# A minibinder and its Photorhabdus target

The surface this binder covers is made mostly of loops and helix, with a strand at one side, and mixes nonpolar side chains with charged ones. It belongs to a protein, or possibly one domain of it, encoded in genome segment 12/17 of Photorhabdus luminescens subsp. laumondii TTO1.

Target sequence: MAFLVKADRTTKEVFAEDFPANKGMEGEFDVQDLTNFVGGYLEMVTLRPPLNINGKEYCYMLCDEDGKRKEYPVNYIACEYLVGSHLVGSDFVVGDVVFLERHEIS

Starting binder, 89 residues: SERRRRAIAAFEVVDDFAREVREAGRPEEAESERGLYRLLSELRRRMREAGLGDFFERNAHLIIVVLGRLLDGEDSDEVLRQFLKYALQ

This is the structural model for those sequences.
Amino acid sequence: MAFLVKADRTTKEVFAEDFPANKGMEGEFDVQDLTNFVGGYLEMVTLRPPLNINGKEYCYMLCDEDGKRKEYPVNYIACEYLVGSHLVGSDFVVGDVVFLERHEIS
Amino acid sequence: SERRRRAIAAFEVVDDFAREVREAGRPEEAESERGLYRLLSELRRRMREAGLGDFFERNAHLIIVVLGRLLDGEDSDEVLRQFLKYALQ
């Protein structure tokens, strides 16, 4: 189960099986569906250590690689999840992001 | 303890600043990168004037999260609890 965190402060649990680009692989998202969540060319951030959200372990965060150039709004909910161990200095997250479990992308 | 007192003092600077921004009708400035950067530059200066410049530099990412919650109108006591959790970690 992936976790979509939008810059408008909404969150949503999303399942690969619910999307039209699903190719029958259980729990794995197709790149087109991930691109649609984020709104542009994907940048994958590997989370070290993995992030625990609601009892699930997330290994990746996907975002638009050009989000700051496109002037996307600051994503405060995503920043809150990343505070403590994943953000450094004064860096912050912009635009919609999706958190993935290890098996949800190849 | 001194570490806790400094963290509380730092939160009070951030909370006072957030209140001023809201009272000035400017909380939406934090929604864009440019507006957030401007607010952070102003807050950094206030923190330095309060003798908390080192705290700001070490905890800027936490201050960003807390400022966002305070500007969104969340309760100061609830936000302080989160702030202390990470600042004293």

All structures and binding effects described here are computed predictions, with no laboratory measurement behind them. Each round alters the template, meaning the best design so far, and is judged against it.

## Helices 2 and 4

Round 1. Is A30E enhancing, neutral or detrimental for affinity?

Prediction: Detrimental. In binder helix 2, Ala30 makes a backbone hydrogen bond to target Tyr76. Glutamate may fit poorly where a methyl group sat, but the variant's placement is too uncertain to tell.

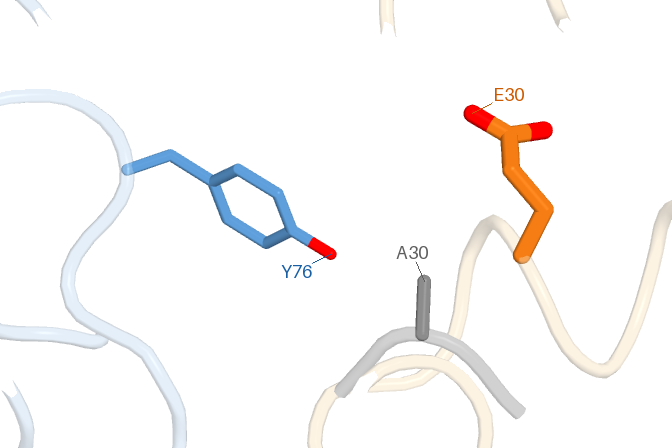
A30E beside target Tyr76, with the old side chain gray, the new one orange and the target blue. In every panel, a dashed line is a polar contact in that particular model; the text follows the consensus of the predictions, so the two can differ.

Round 2. Is binding better after V65K, or not?

Prediction: It is far worse. Val65, in binder helix 4, rests against target Cys79, Glu80 and Val83. With lysine, no reliable arrangement emerges, plausibly because burying a long, charged side chain is costly.

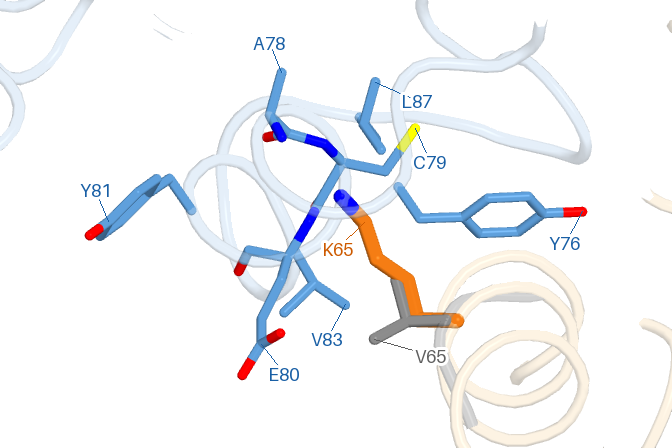
V65K laid onto the template's pose, near target Cys79, Glu80 and Val83.

Round 3. Do L62F and V65L together raise binding?

Prediction: They lower it. Binder Leu62 and Val65 both lean on target Val83, and the variant cannot be placed with confidence. Both replacements are larger and still nonpolar, suggesting crowding, though neither can be blamed alone.

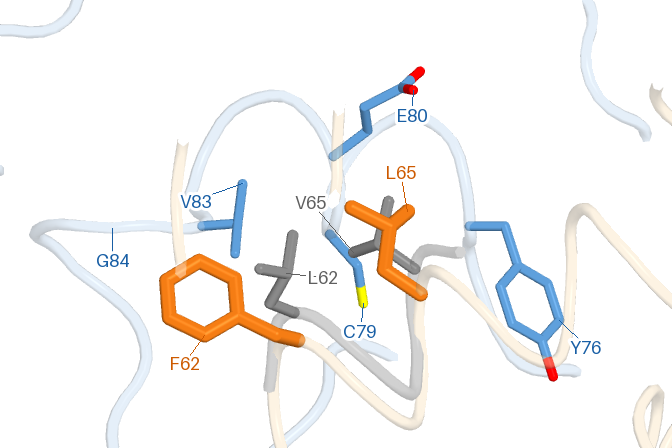
L62F and V65L with target Cys79, Glu80 and Val83.

Round 4. What is the effect of H61S with L62I?

Prediction: Positive. In binder helix 4, Ser61 keeps histidine's backbone hydrogen bond to target Gly89, and Ile62 meets target Val83 as leucine does. These unchanged contacts do not explain the gain. Both changes enter the template.

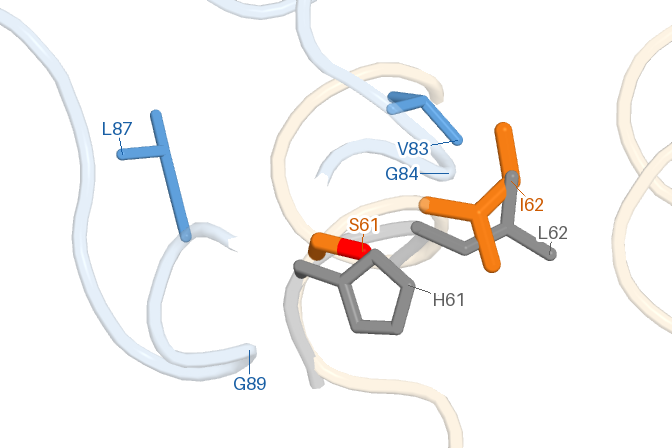
H61S and L62I with target Val83, Leu87 and Gly89.

Round 5. How would you classify E31S with R69V: enhancing, neutral or detrimental?

Prediction: Strongly detrimental. Binder Glu31 forms a salt bridge with target Arg9 and a backbone hydrogen bond with target Val74, while binder Arg69 grazes target Glu80. The variant's geometry is uncertain, but removing complementary charges is a plausible cause.

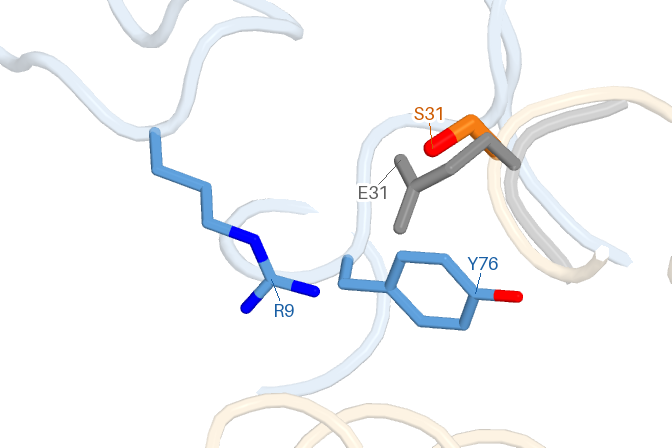
E31S with target Arg9 and Tyr76.

Round 6. Is binding better after E31F alone?

Prediction: No, much worse. Binder Phe31 keeps the backbone bond to target Val74 but cannot form the salt bridge to Arg9. This points to the value of glutamate's negative charge.

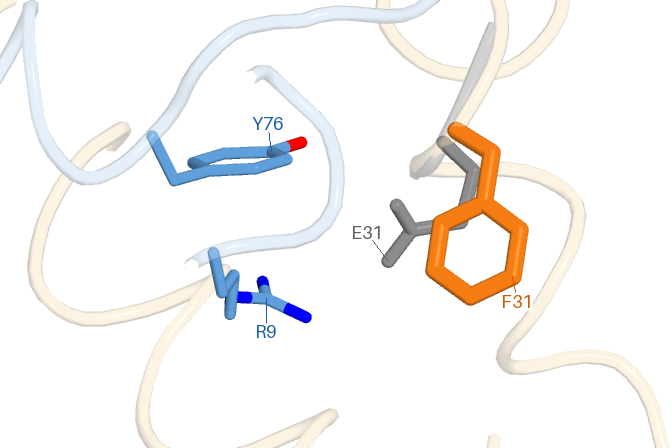
E31F with target Arg9 and Tyr76.

Round 7. Do S32F and G68W raise binding?

Prediction: They lower it sharply. Binder Ser32, in a loop, brushes target Val74, and binder Gly68, in helix 4, just reaches target Tyr76. The variant has no dependable placement, perhaps because one or both rings lack room.

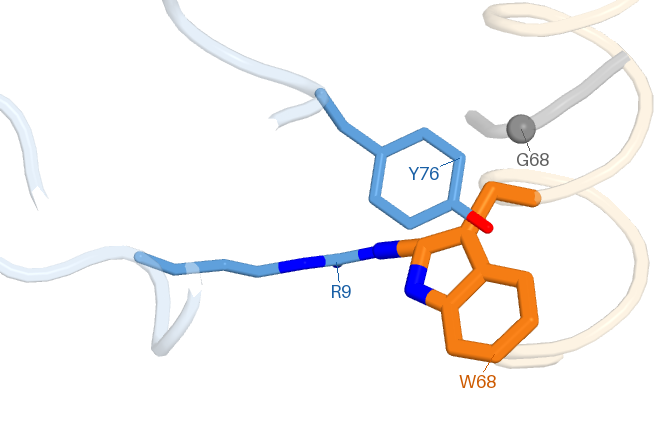
G68W with target Arg9 and Tyr76.

## Helices 3, 4 and 5

Round 8. What does Y86L do to binding?

Prediction: Neutral. In binder helix 5, leucine lies against target Val83 just as tyrosine does, so the ring appears dispensable. The template keeps Tyr86.

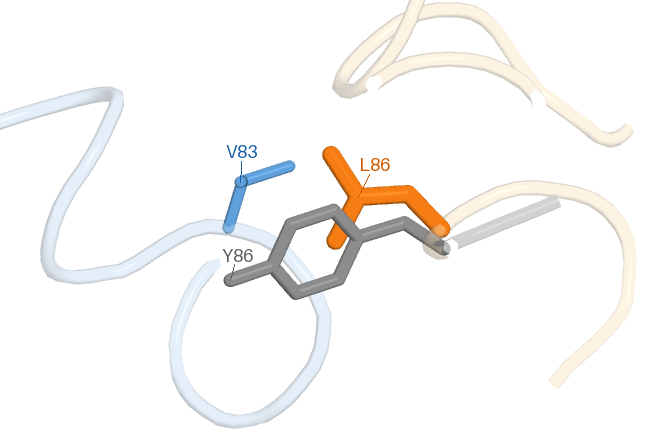
Y86L with target Val83.

Round 9. Is I64W enhancing, neutral or detrimental?

Prediction: Severely detrimental. Ile64, in binder helix 4, sits against Ser90 in a target loop. Tryptophan is probably too bulky for that space, although its own contacts cannot be established.

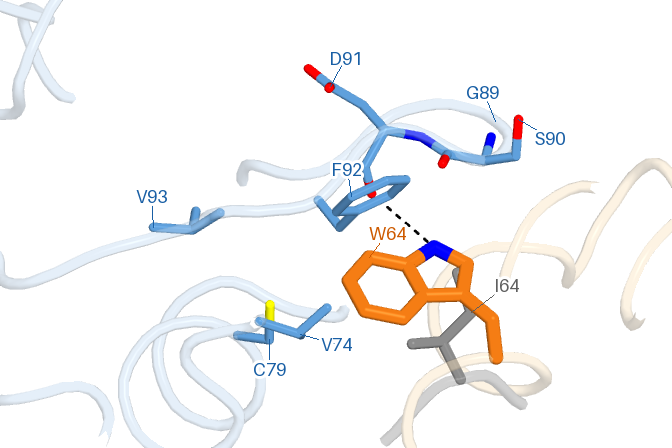
I64W with target Ser90, Asp91 and Phe92.

Round 10. Is binding better after R34E and Y37E?

Prediction: No, it is worse. In binder helix 3, Arg34 forms a salt bridge with target Glu71, whereas Glu34 finds no lasting partner. Binder Glu37 still touches target Phe92, as Tyr37 does. Repulsion from Glu71, loss of aromatic packing, or both could be responsible.

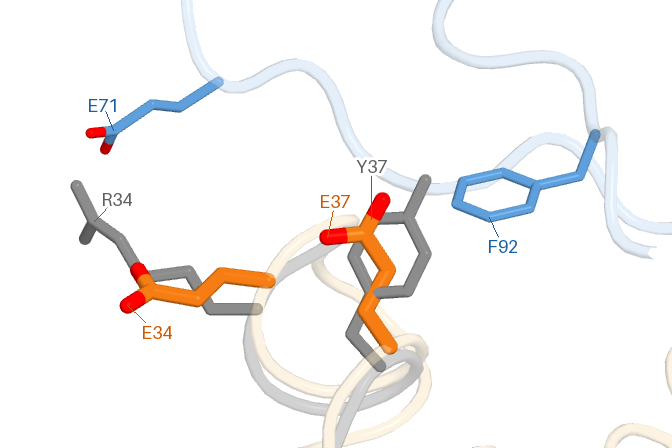
R34E and Y37E with target Glu71 and Phe92.

Round 11. Does Q82L raise binding?

Prediction: It does. Gln82, in binder helix 5, hydrogen bonds to target Glu80, which leucine only skims. Elsewhere, binder Ile64 gains contact with target Asp91, while binder Ala60 and Ser61 lose their links to target Ser90 and Gly89. These shifts offer no clear explanation. Leu82 joins the template.

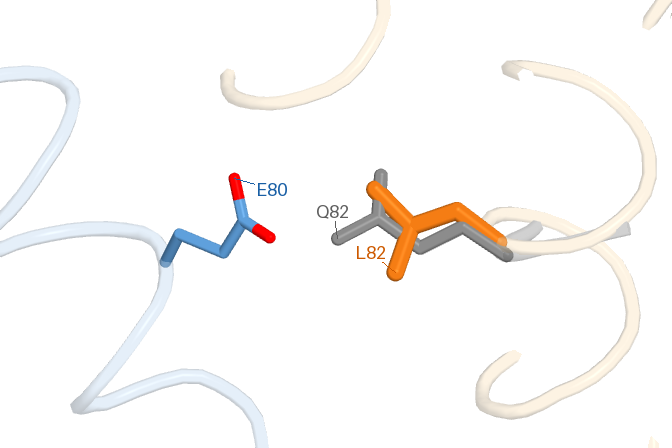
Q82L with target Glu80.

## Around target Val74, Val83 and Phe92

Round 12. What is the effect of S32T?

Prediction: Neutral. Either residue in this binder loop makes only glancing contact with target Val74. Binder Tyr86 picks up target Gly84, and binder Ile64 lets go of target Asp91. The template retains Ser32.

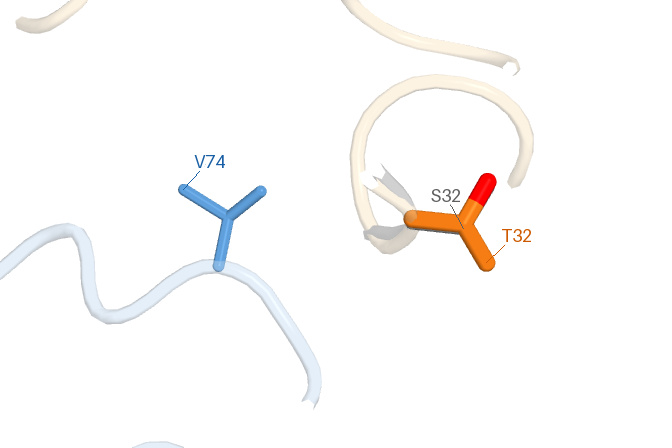
S32T with target Val74.

Round 13. Would you call Y86Q enhancing, neutral or detrimental?

Prediction: Neutral. Binder Gln86 preserves the contact with target Val83 despite being polar, which again suggests a tolerant position. Tyr86 stays.

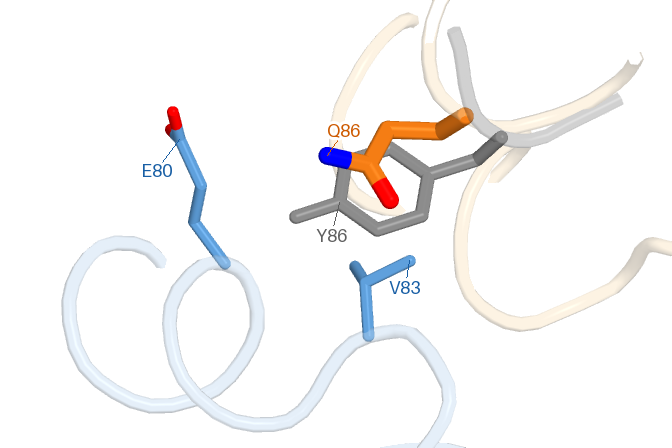
Y86Q with target Glu80 and Val83.

Round 14. Is binding better after V65K on the present template?

Prediction: No, far worse again. Binder Val65 here nestles against target Cys79 and Glu80, and lysine leaves the complex poorly defined. The nearby glutamate apparently cannot make up for losing a compact nonpolar fit.

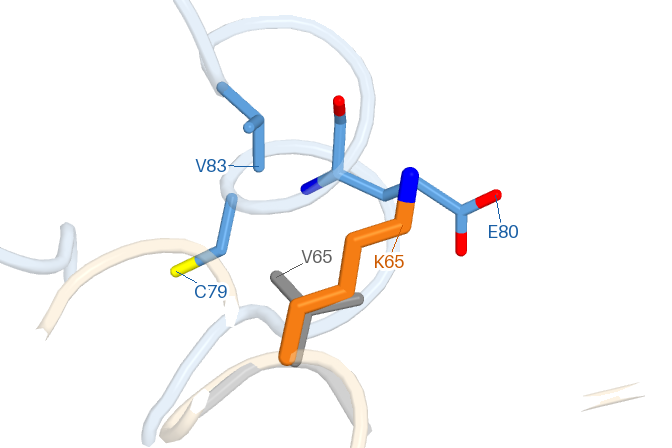
V65K laid onto the template's pose, near target Cys79, Glu80 and Val83.

Round 15. Does E31M raise binding?

Prediction: It lowers it. Like phenylalanine, binder Met31 holds the backbone bond to target Val74 and loses the salt bridge to Arg9. Its flexibility may soften the penalty, but it supplies no charge.

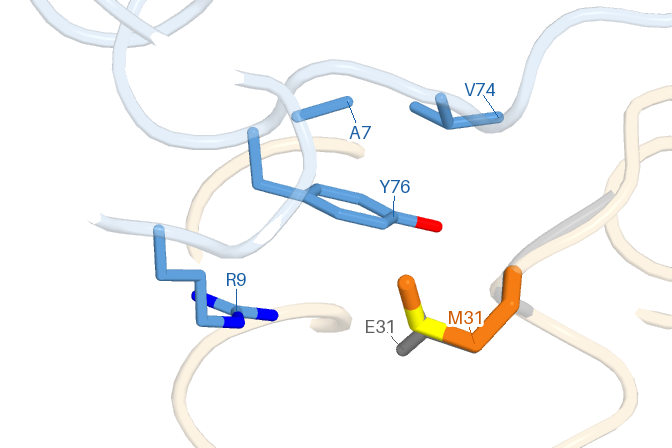
E31M with target Arg9, Val74 and Tyr76.

Round 16. What is the effect of E33P?

Prediction: Positive. At the start of binder helix 3, Glu33 contacts target Lys68 and Phe92. Proline keeps both and adds target Glu71 and Tyr72. Binder Arg34 also gains packing against Glu71, while binder Ile64 loses target Asp91. Proline often suits a helix's first turn, so it may steady the backbone while filling this surface. It enters the template.

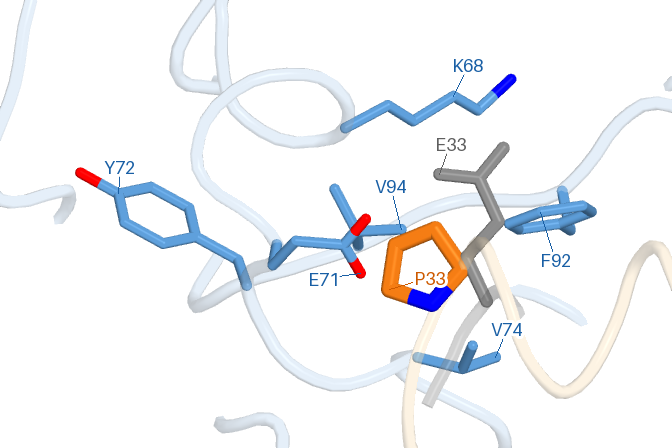
E33P with target Lys68, Glu71, Tyr72 and Phe92.

## The whole interface

The best design of the series carries E33P, H61S, L62I and Q82L. It is predicted to bind far better than the start, and its interface is modelled with confidence.

Its sequence: SERRRRAIAAFEVVDDFAREVREAGRPEEAESPRGLYRLLSELRRRMREAGLGDFFERNASIIIVVLGRLLDGEDSDEVLRLFLKYALQ

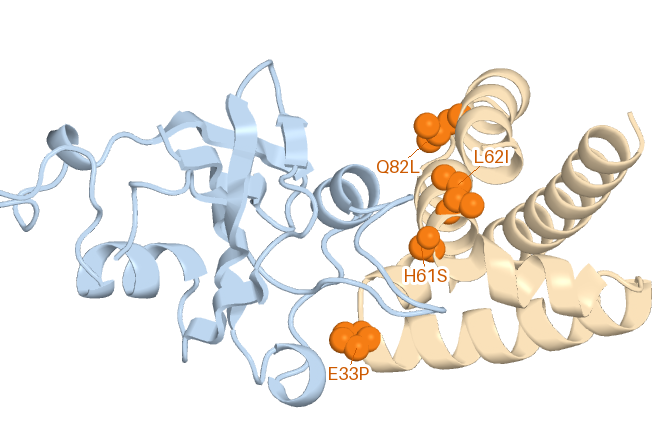
The final complex, with the target pale blue, the binder pale orange and side chains that differ from the start as orange spheres.

What does this target want from a binder? The predictions favor matched charges: binder Glu31 and Asp72 facing target Arg9, binder Arg34 facing target Glu71, and binder Arg69, which forms a salt bridge with target Glu80 in the best design. Of these, only Glu31 is tested alone.

Alongside those charges, the predictions favor compact packing: binder Pro33, Leu36 and Tyr37 around target Phe92, and binder Ile64 and Val65 against target Ser90 and Cys79, respectively. They also prefer a small alanine at binder position 30, Ser61 and Ile62 as a pair, and leucine over glutamine at 82. Position 86 accepts tyrosine, leucine or glutamine, and 32 takes serine or threonine.

In the binder, the predictions argue against nonpolar replacements for Glu31, glutamate at 30, lysine at 65 and tryptophan at 64. With the blame less easily assigned, they also disfavor paired changes that enlarge 62 and 65, put rings at 32 and 68, or make 34 and 37 acidic.